# Substitutions in a nanobody designed against a RelE/ParE family toxin

The target was a Streptomyces toxin of the RelE/ParE family, part of a type II toxin-antitoxin system.

Target sequence: MYKLRYSPPVEAVWDSLPDQARDEFTRAIAAACDDPWKHTKPRGEDPRDVRRILHLQHTVAGLLIMEAATFGRIYVDSLDYLS

Starting nanobody sequence: EVQLVESGGGLVQAGDSLRLSCTASGRSVSKSTTAWFRQAPGKEREFVSVILVKLGLIDYADSVRGRFSISADSAKNTVYLQMNSLKPEDTAVYYCAVDGGDERVLSPDENDYAHWGQGTQVTVSS

Folding the sequences together gives this model.
Amino acid sequence: MYKLRYSPPVEAVWDSLPDQARDEFTRAIAAACDDPWKHTKPRGEDPRDVRRILHLQHTVAGLLIMEAATFGRIYVDSLDYLS
Amino acid sequence: EVQLVESGGGLVQAGDSLRLSCTASGRSVSKSTTAWFRQAPGKEREFVSVILVKLGLIDYADSVRGRFSISADSAKNTVYLQMNSLKPEDTAVYYCAVDGGDERVLSPDENDYAHWGQGTQVTVSS
Repeated sequence: MYKLRYSPPVEAVWDSLPDQARDEFTRAIAAACDDPWKHTKPRGEDPRDVRRILHLQHTVAGLLIMEAATFGRIYVDSLDYLS
Repeated sequence: EVQLVESGGGLVQAGDSLRLSCTASGRSVSKSTTAWFRQAPGKEREFVSVILVKLGLIDYADSVRGRFSISADSAKNTVYLQMNSLKPEDTAVYYCAVDGGDERVLSPDENDYAHWGQGTQVTVSS
């Protein structure tokens, strides 16, 4: 399991989401915490890019993967509502 | 002052269920990450389960996944650990822990938790 951290702007967007978007994001971020490389897309062309995109039906999130000796980390640095 | 009080431990038979409670004071569980850890005699403390109430995010150690469930009751400022299909290897002191209050974190790492209860003993006989 990767450690999850998220920014205050992400929390603010989360607070405004309808239930369907919240449920979708929660399921996807839980999967990313188990294996972020498998459950996210690279932001650019390089599949090893630590900058990830989580593009869902109702939201898109930017993530950063930070590997470590004991526990890797995922930082959610953006969350946008798509409707 | 943040205080956590665990309750609900006891002696049970293999296959039985128990529900542990962790009641917080000085901190809102709805704005916190709360985790359960356990320590068996002669072993290191290990992660059991975690809940980040704000996002509704939950995770479990592989050894308890499918048997244990974590939940929160924000009105009672309490986090629960429902333990089903208990095995002798679940015998341990169970601790609840909560983050430092300014974190937006979901973590299996005991070092990310600032406040700890005194623990409750769970003993599962075969």

The site centered on the target's N-terminal strand, K3 to Y6, and the helical residues E11, W14, D15, T26, I29, A30 and C33, with M1 and F71 in loops. The nanobody's CDR3 paired with the strand, while its CDR2 lay against the helices. Numbering is sequential along each chain rather than following an antibody scheme.

All structures and binding outcomes here are computational predictions, not experimental measurements. Each trial altered the template, meaning the best design so far, and was compared with it.

## Trial 1: G to D at position 56, S to G at 107, D to E at 109

Binder G56 grazed the target's T26, S107 rested against target K3, and D109 formed a salt bridge with K3 while touching target F71. The calculation strongly disfavored the variant, and it was dropped. The pose shifted, D56 and G107 made no steady contact, and E109 kept only F71. Losing these contacts with K3 probably contributed.

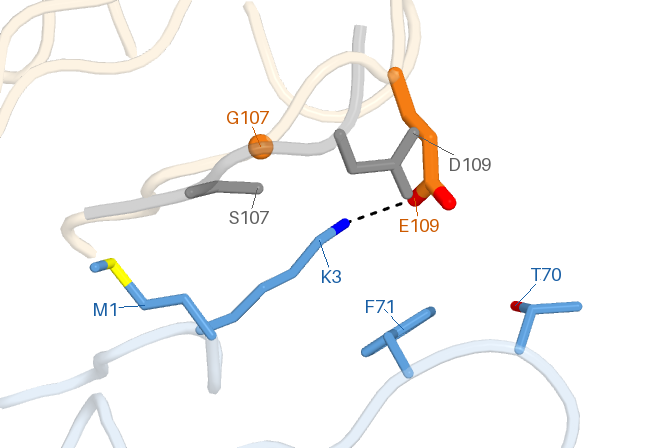
D to E at 109 and S to G at 107 near target K3 and F71, with old side chains gray, new ones orange and target residues blue. Only one of the repeated predictions is pictured each time, with dashes for its possible hydrogen bonds; the description keeps to bonds found in a majority of the models.

## Trial 2: G to Y at position 56, L to I at 57, L to Y at 106

Binder G56 and L57 lay by the target's T26, with L57 also covering I29 and A30. L106 touched target M1 and L4, pairing with L4's backbone. This combination scored below the template and was discarded. Y106 additionally reached target C33, but I57 lost T26, which Y56 only brushed. No substitution could be blamed individually.

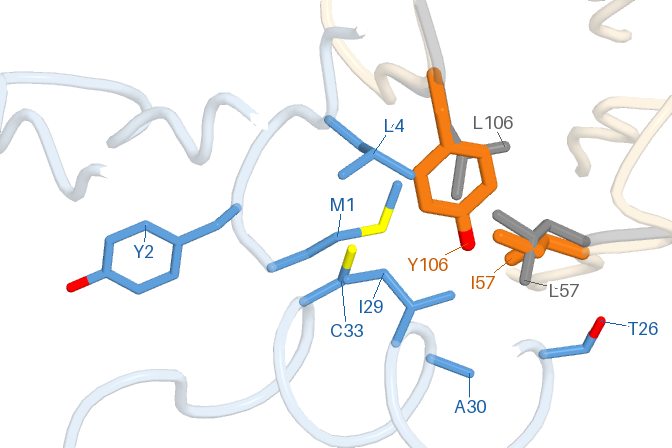
L to Y at 106 and L to I at 57, with target M1, L4, T26, I29, A30 and C33.

## Trial 3: L to Q at position 55, L to I at 106, P to Q at 108

Binder L55 nestled against the target's Y6 and W14, L106 against M1 and L4, and P108 against M1 and F71. By the model, the variant was far less likely to bind, so the template stayed. No reliable pose emerged. Placing polar amides on two largely nonpolar patches may have been costly.

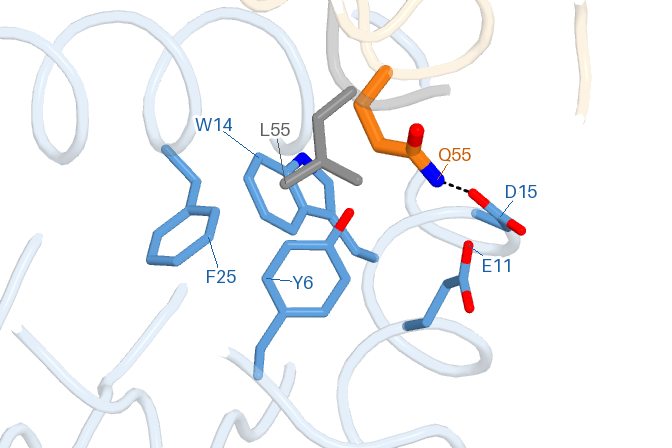
L to Q at 55, with target Y6, W14 and D15.

## Trial 4: L to P at position 52, G to R at 56, R to K at 104

Binder L52 touched the target's Y6, and G56 skimmed T26. R104 paired with Y6's backbone, lay along P8 and formed a salt bridge with E11. These substitutions were predicted to diminish binding sharply and were rejected. The model could not place the nanobody confidently. Proline may have distorted CDR2, and lysine lacks arginine's broad, flat tip.

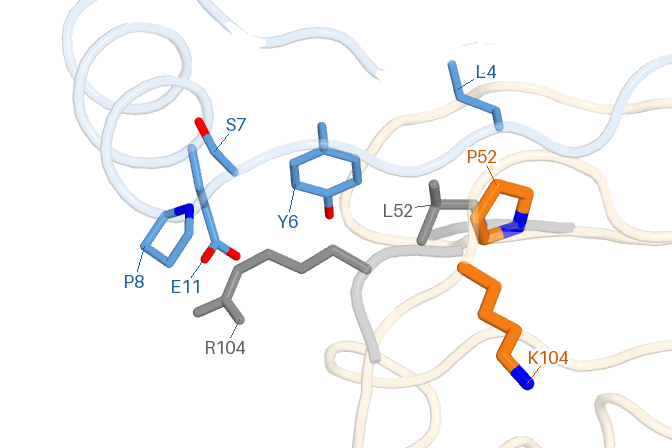
R to K at 104 and L to P at 52, laid onto the earlier pose, with target Y6, P8 and E11.

## Trial 5: D to L at position 59

Binder D59 touched the target's M1 and sat near the like-charged D34. The variant scored level with the template and was not kept. Leucine removed that charge and added target C33, but binder L106 lost M1, so gains and losses may have canceled.

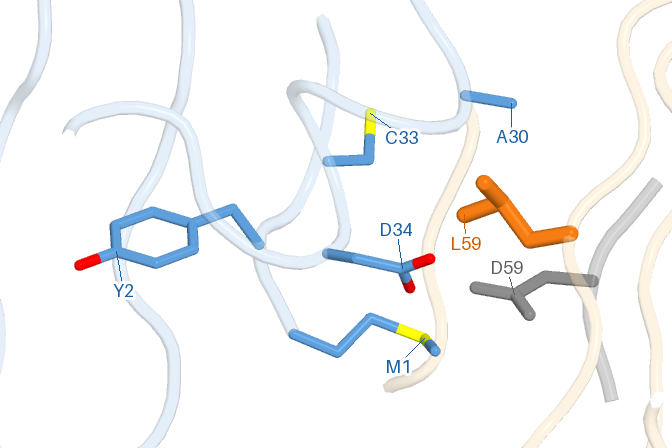
D to L at 59, with target M1, C33 and D34.

## Trial 6: E to S at position 103, V to I at 105

Binder E103 had no steady partner, and V105 only brushed the target's L4 and R5. The calculation strongly favored this pair, which became the template. I105 settled against R5, S103 grazed target Y6, and binder R104 gained a hydrogen bond to Y6's backbone. Isoleucine's extra carbon and the removal of an unpaired charge may both have improved the fit along the strand.

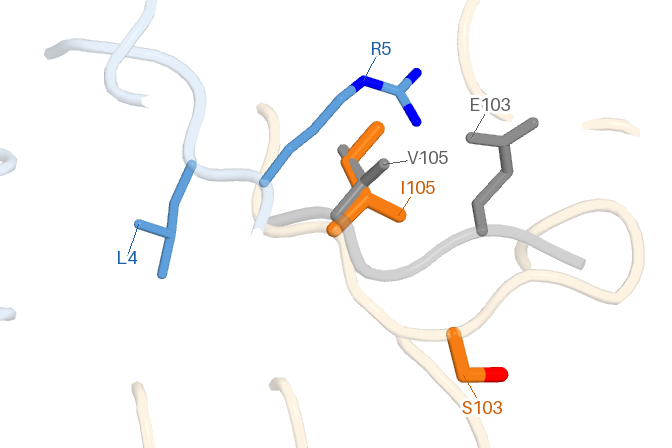
V to I at 105 and E to S at 103, with target L4 and R5.

## Trial 7: R to H at position 104

Binder R104 hydrogen-bonded to the backbone of the target's Y6 and stretched across S7 and P8 to E11. Histidine scored far below the template and was discarded. With no dependable pose to inspect, the likely explanation was that a short, mostly neutral ring could not replace arginine's reach and hydrogen bonding.

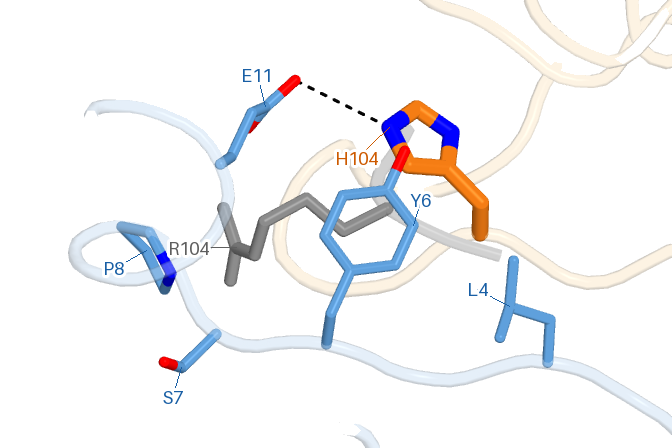
R to H at 104, with target Y6, S7, P8 and E11.

## Trial 8: D to N at position 109

Binder D109 lay against the target's F71 and paired its charge with K3. The model rated the variant much less likely to bind, and the aspartate stayed. The pose became uncertain. Because asparagine nearly matches aspartate in shape, the missing negative charge was the probable cause.

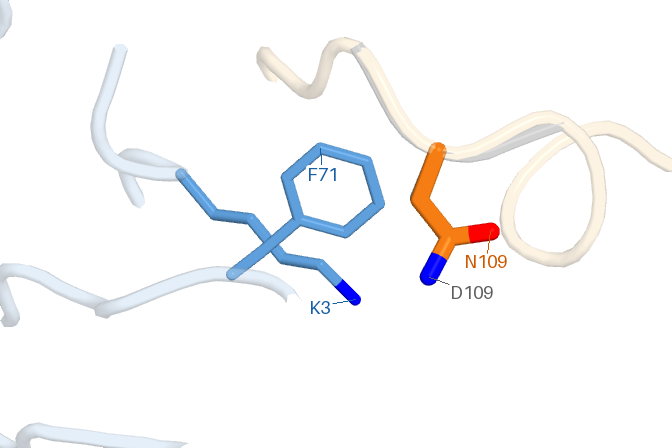
D to N at 109, laid onto the earlier pose, with target K3 and F71.

## Trial 9: L to I at position 52

Binder L52 leaned on the target's Y6. The calculation had no real preference, so the template stood. Isoleucine kept that contact while neighboring CDR2 contacts reshuffled, suggesting that either aliphatic shape fitted.

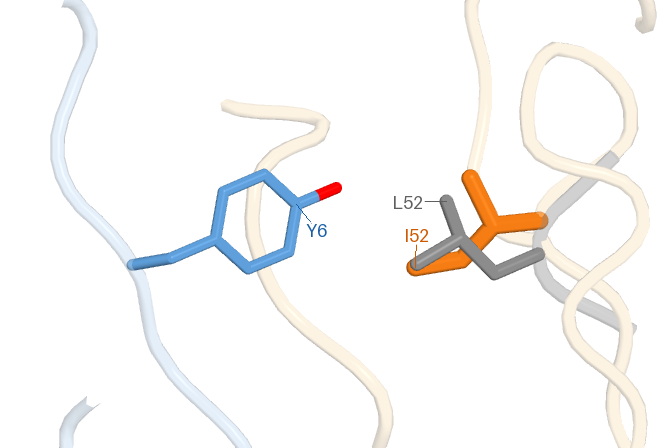
L to I at 52, with target Y6.

## Trial 10: L to K at position 55

Binder L55 touched the target's Y6 and W14, and its backbone hydrogen-bonded to T26. Predicted binding was essentially unchanged, and leucine was retained. Lysine's hydrocarbon stem preserved the aromatic contacts, and its tip formed a salt bridge with target D15. Losing the T26 bond and some packing by binder K54 perhaps offset that gain.

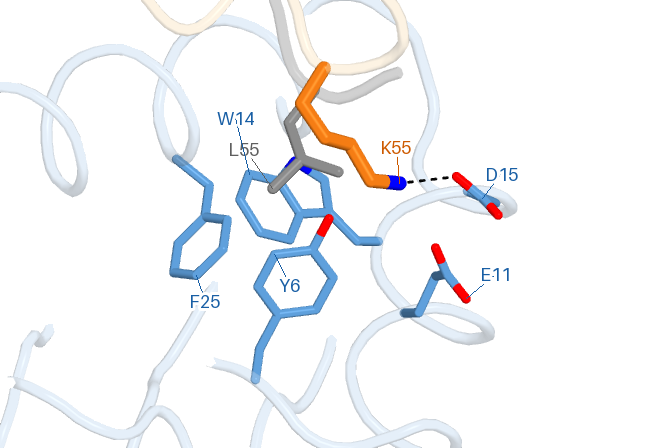
L to K at 55, with target Y6, W14 and D15.

## Trial 11: L to Y at position 106

In this template, binder L106 contacted only the target's L4, through packing and backbone pairing. Tyrosine was predicted to boost binding and was carried forward. It kept both interactions and also reached target M1 and C33, probably filling that nonpolar patch better, although binder L52 lost target Y6. Its companions in trial 2 may therefore have masked a useful substitution.

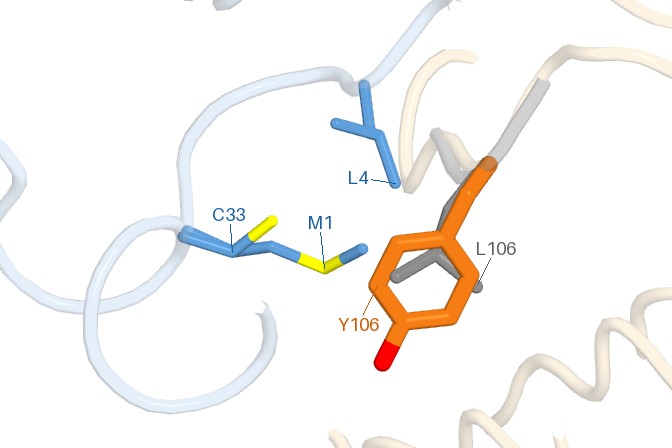
L to Y at 106, with target M1, L4 and C33.

## Trial 12: I to M at position 105, P to F at 108, D to E at 109

Binder I105 rested on the target's R5, P108 on M1 and F71, and D109 on K3 and F71. The calculation disfavored the trio, leaving the template in place. E109 kept the salt bridge this time, and F108 added target Y2 and K3. However, M105 only skimmed the strand, and binder V50 and Y106 lost M1, perhaps displaced by the bulky phenylalanine.

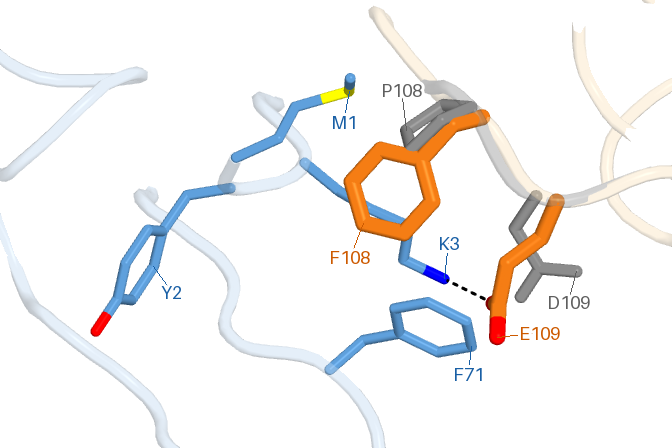
P to F at 108 and D to E at 109, with target M1, Y2, K3 and F71.

## Trial 13: L to S at position 57, D to T at 109

Binder L57 covered the target's T26, I29 and A30, while D109 held K3. A steep drop in binding was predicted, and both substitutions were dropped. The model found no convincing pose. Serine presumably left the helix face uncovered, and threonine, like asparagine earlier, offered K3 no countercharge.

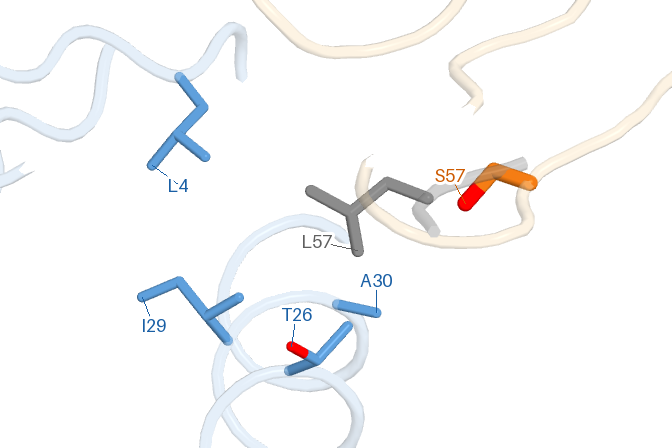
L to S at 57, with target T26, I29 and A30.

## Trial 14: V to L at position 53, L to Y at 55, D to E at 99

Binder V53 and D99 had no steady target contacts, whereas L55 lay against the target's Y6 and W14. The variant scored above the template and replaced it. Y55 kept both aromatic neighbors and hydrogen-bonded to target D15, while binder L52 regained Y6 and L57 reached W14. A ring with a polar tip plausibly suited this mixed surface, though L53 and E99, still without steady contacts, could have helped indirectly.

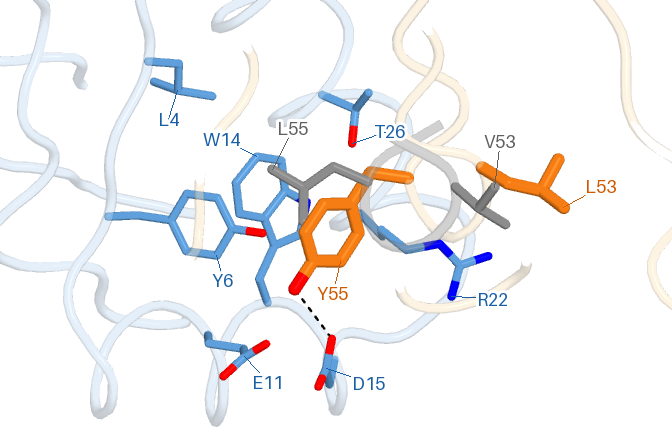
L to Y at 55 and V to L at 53, with target Y6, W14 and D15.

## Trial 15: R to S at position 104, D to N at 109

Binder R104 bonded to the backbone of the target's Y6 and lay across P8 and E11, and D109 paired with K3. The variant was far less likely to bind, by the model, and was set aside. S104 merely touched Y6, N109 touched only target F71, and binder S103 lost a backbone hydrogen bond to target R5. CDR3 had apparently loosened at both ends of the strand.

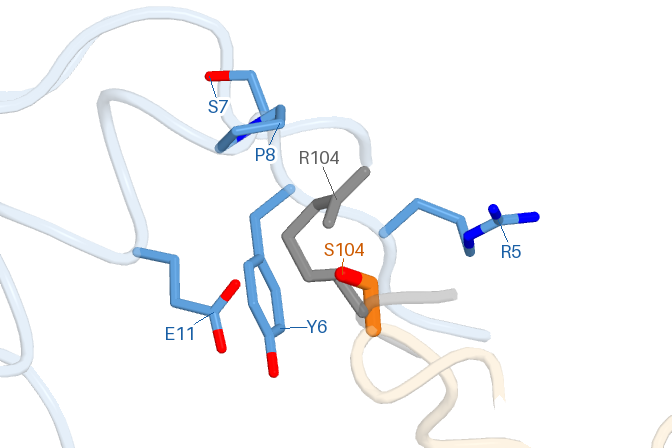
R to S at 104, with target Y6, P8 and E11.

## Trial 16: Y to K at position 55, Y to I at 106

Binder Y55 contacted the target's Y6, W14 and D15, and Y106 spanned M1, L4 and C33. The pair was predicted to diminish binding and was not adopted. K55 kept the aromatic contacts and formed a salt bridge with D15, but I106 retained only L4. Uncovering M1 and C33 probably contributed, consistent with trial 11.

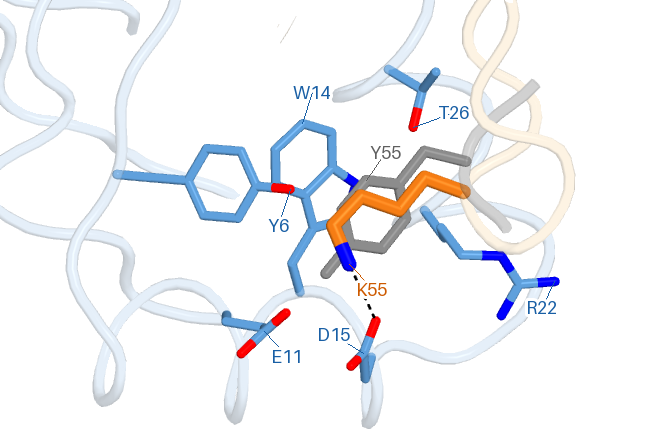
Y to K at 55, with target Y6, W14 and D15.

## Trial 17: V to F at position 50, D to P at 59, S to T at 107

Binder V50 and D59 flanked the target's M1, and S107 touched K3. This variant scored far below the template, which was retained. P59 and T107 kept their partners, but F50 made no steady contact, and binder L52 and L57 lost packing on the target. The large ring or the proline may have disturbed CDR2.

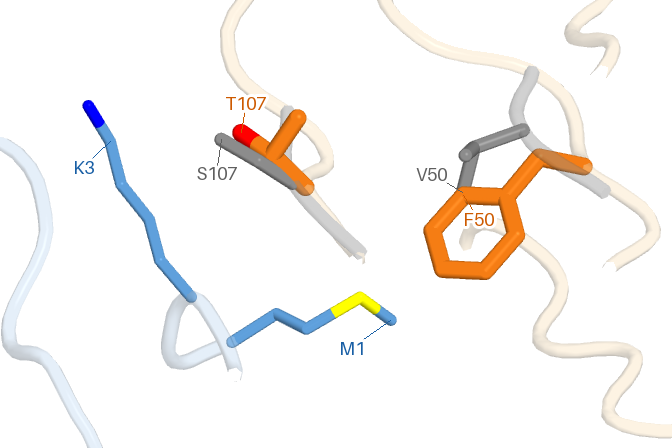
S to T at 107 and V to F at 50, with target M1 and K3.

## The final design and what the target wants

The best design came from trial 14 and scored far above the start, with a confidently predicted interface. It carried V to L at position 53, L to Y at 55, D to E at 99, E to S at 103, V to I at 105 and L to Y at 106.

Final sequence: EVQLVESGGGLVQAGDSLRLSCTASGRSVSKSTTAWFRQAPGKEREFVSVILLKYGLIDYADSVRGRFSISADSAKNTVYLQMNSLKPEDTAVYYCAVEGGDSRIYSPDENDYAHWGQGTQVTVSS

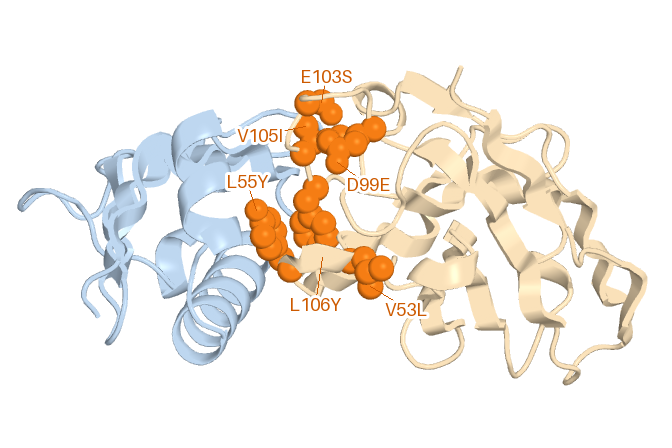
The whole final complex, with the target pale blue, the binder pale orange and side chains that differ from the start as orange spheres.

The predictions favored a CDR3 paired backbone to backbone with the target's L4 and Y6. Single substitutions gave the firmest guidance: long arginine at binder position 104 across target Y6, P8 and E11, tyrosine at 106 over M1, L4 and C33, and negative charge at 109 beside K3. Serine at 103 and isoleucine at 105, near target R5, were favored as a pair.

In CDR2, the model accepted leucine or isoleucine at 52. The preferred designs kept leucine at 57 against the target's helix face. Position 55 appeared to need a substantial nonpolar surface against target Y6 and W14, with tyrosine, favored as part of a group, also reaching D15.

The calculations argued most clearly against replacing binder R104 or neutralizing D109. They also disfavored combinations that introduced proline into CDR2, replaced G56, or put phenylalanine at 50 or 108, although those substitutions were never tested alone.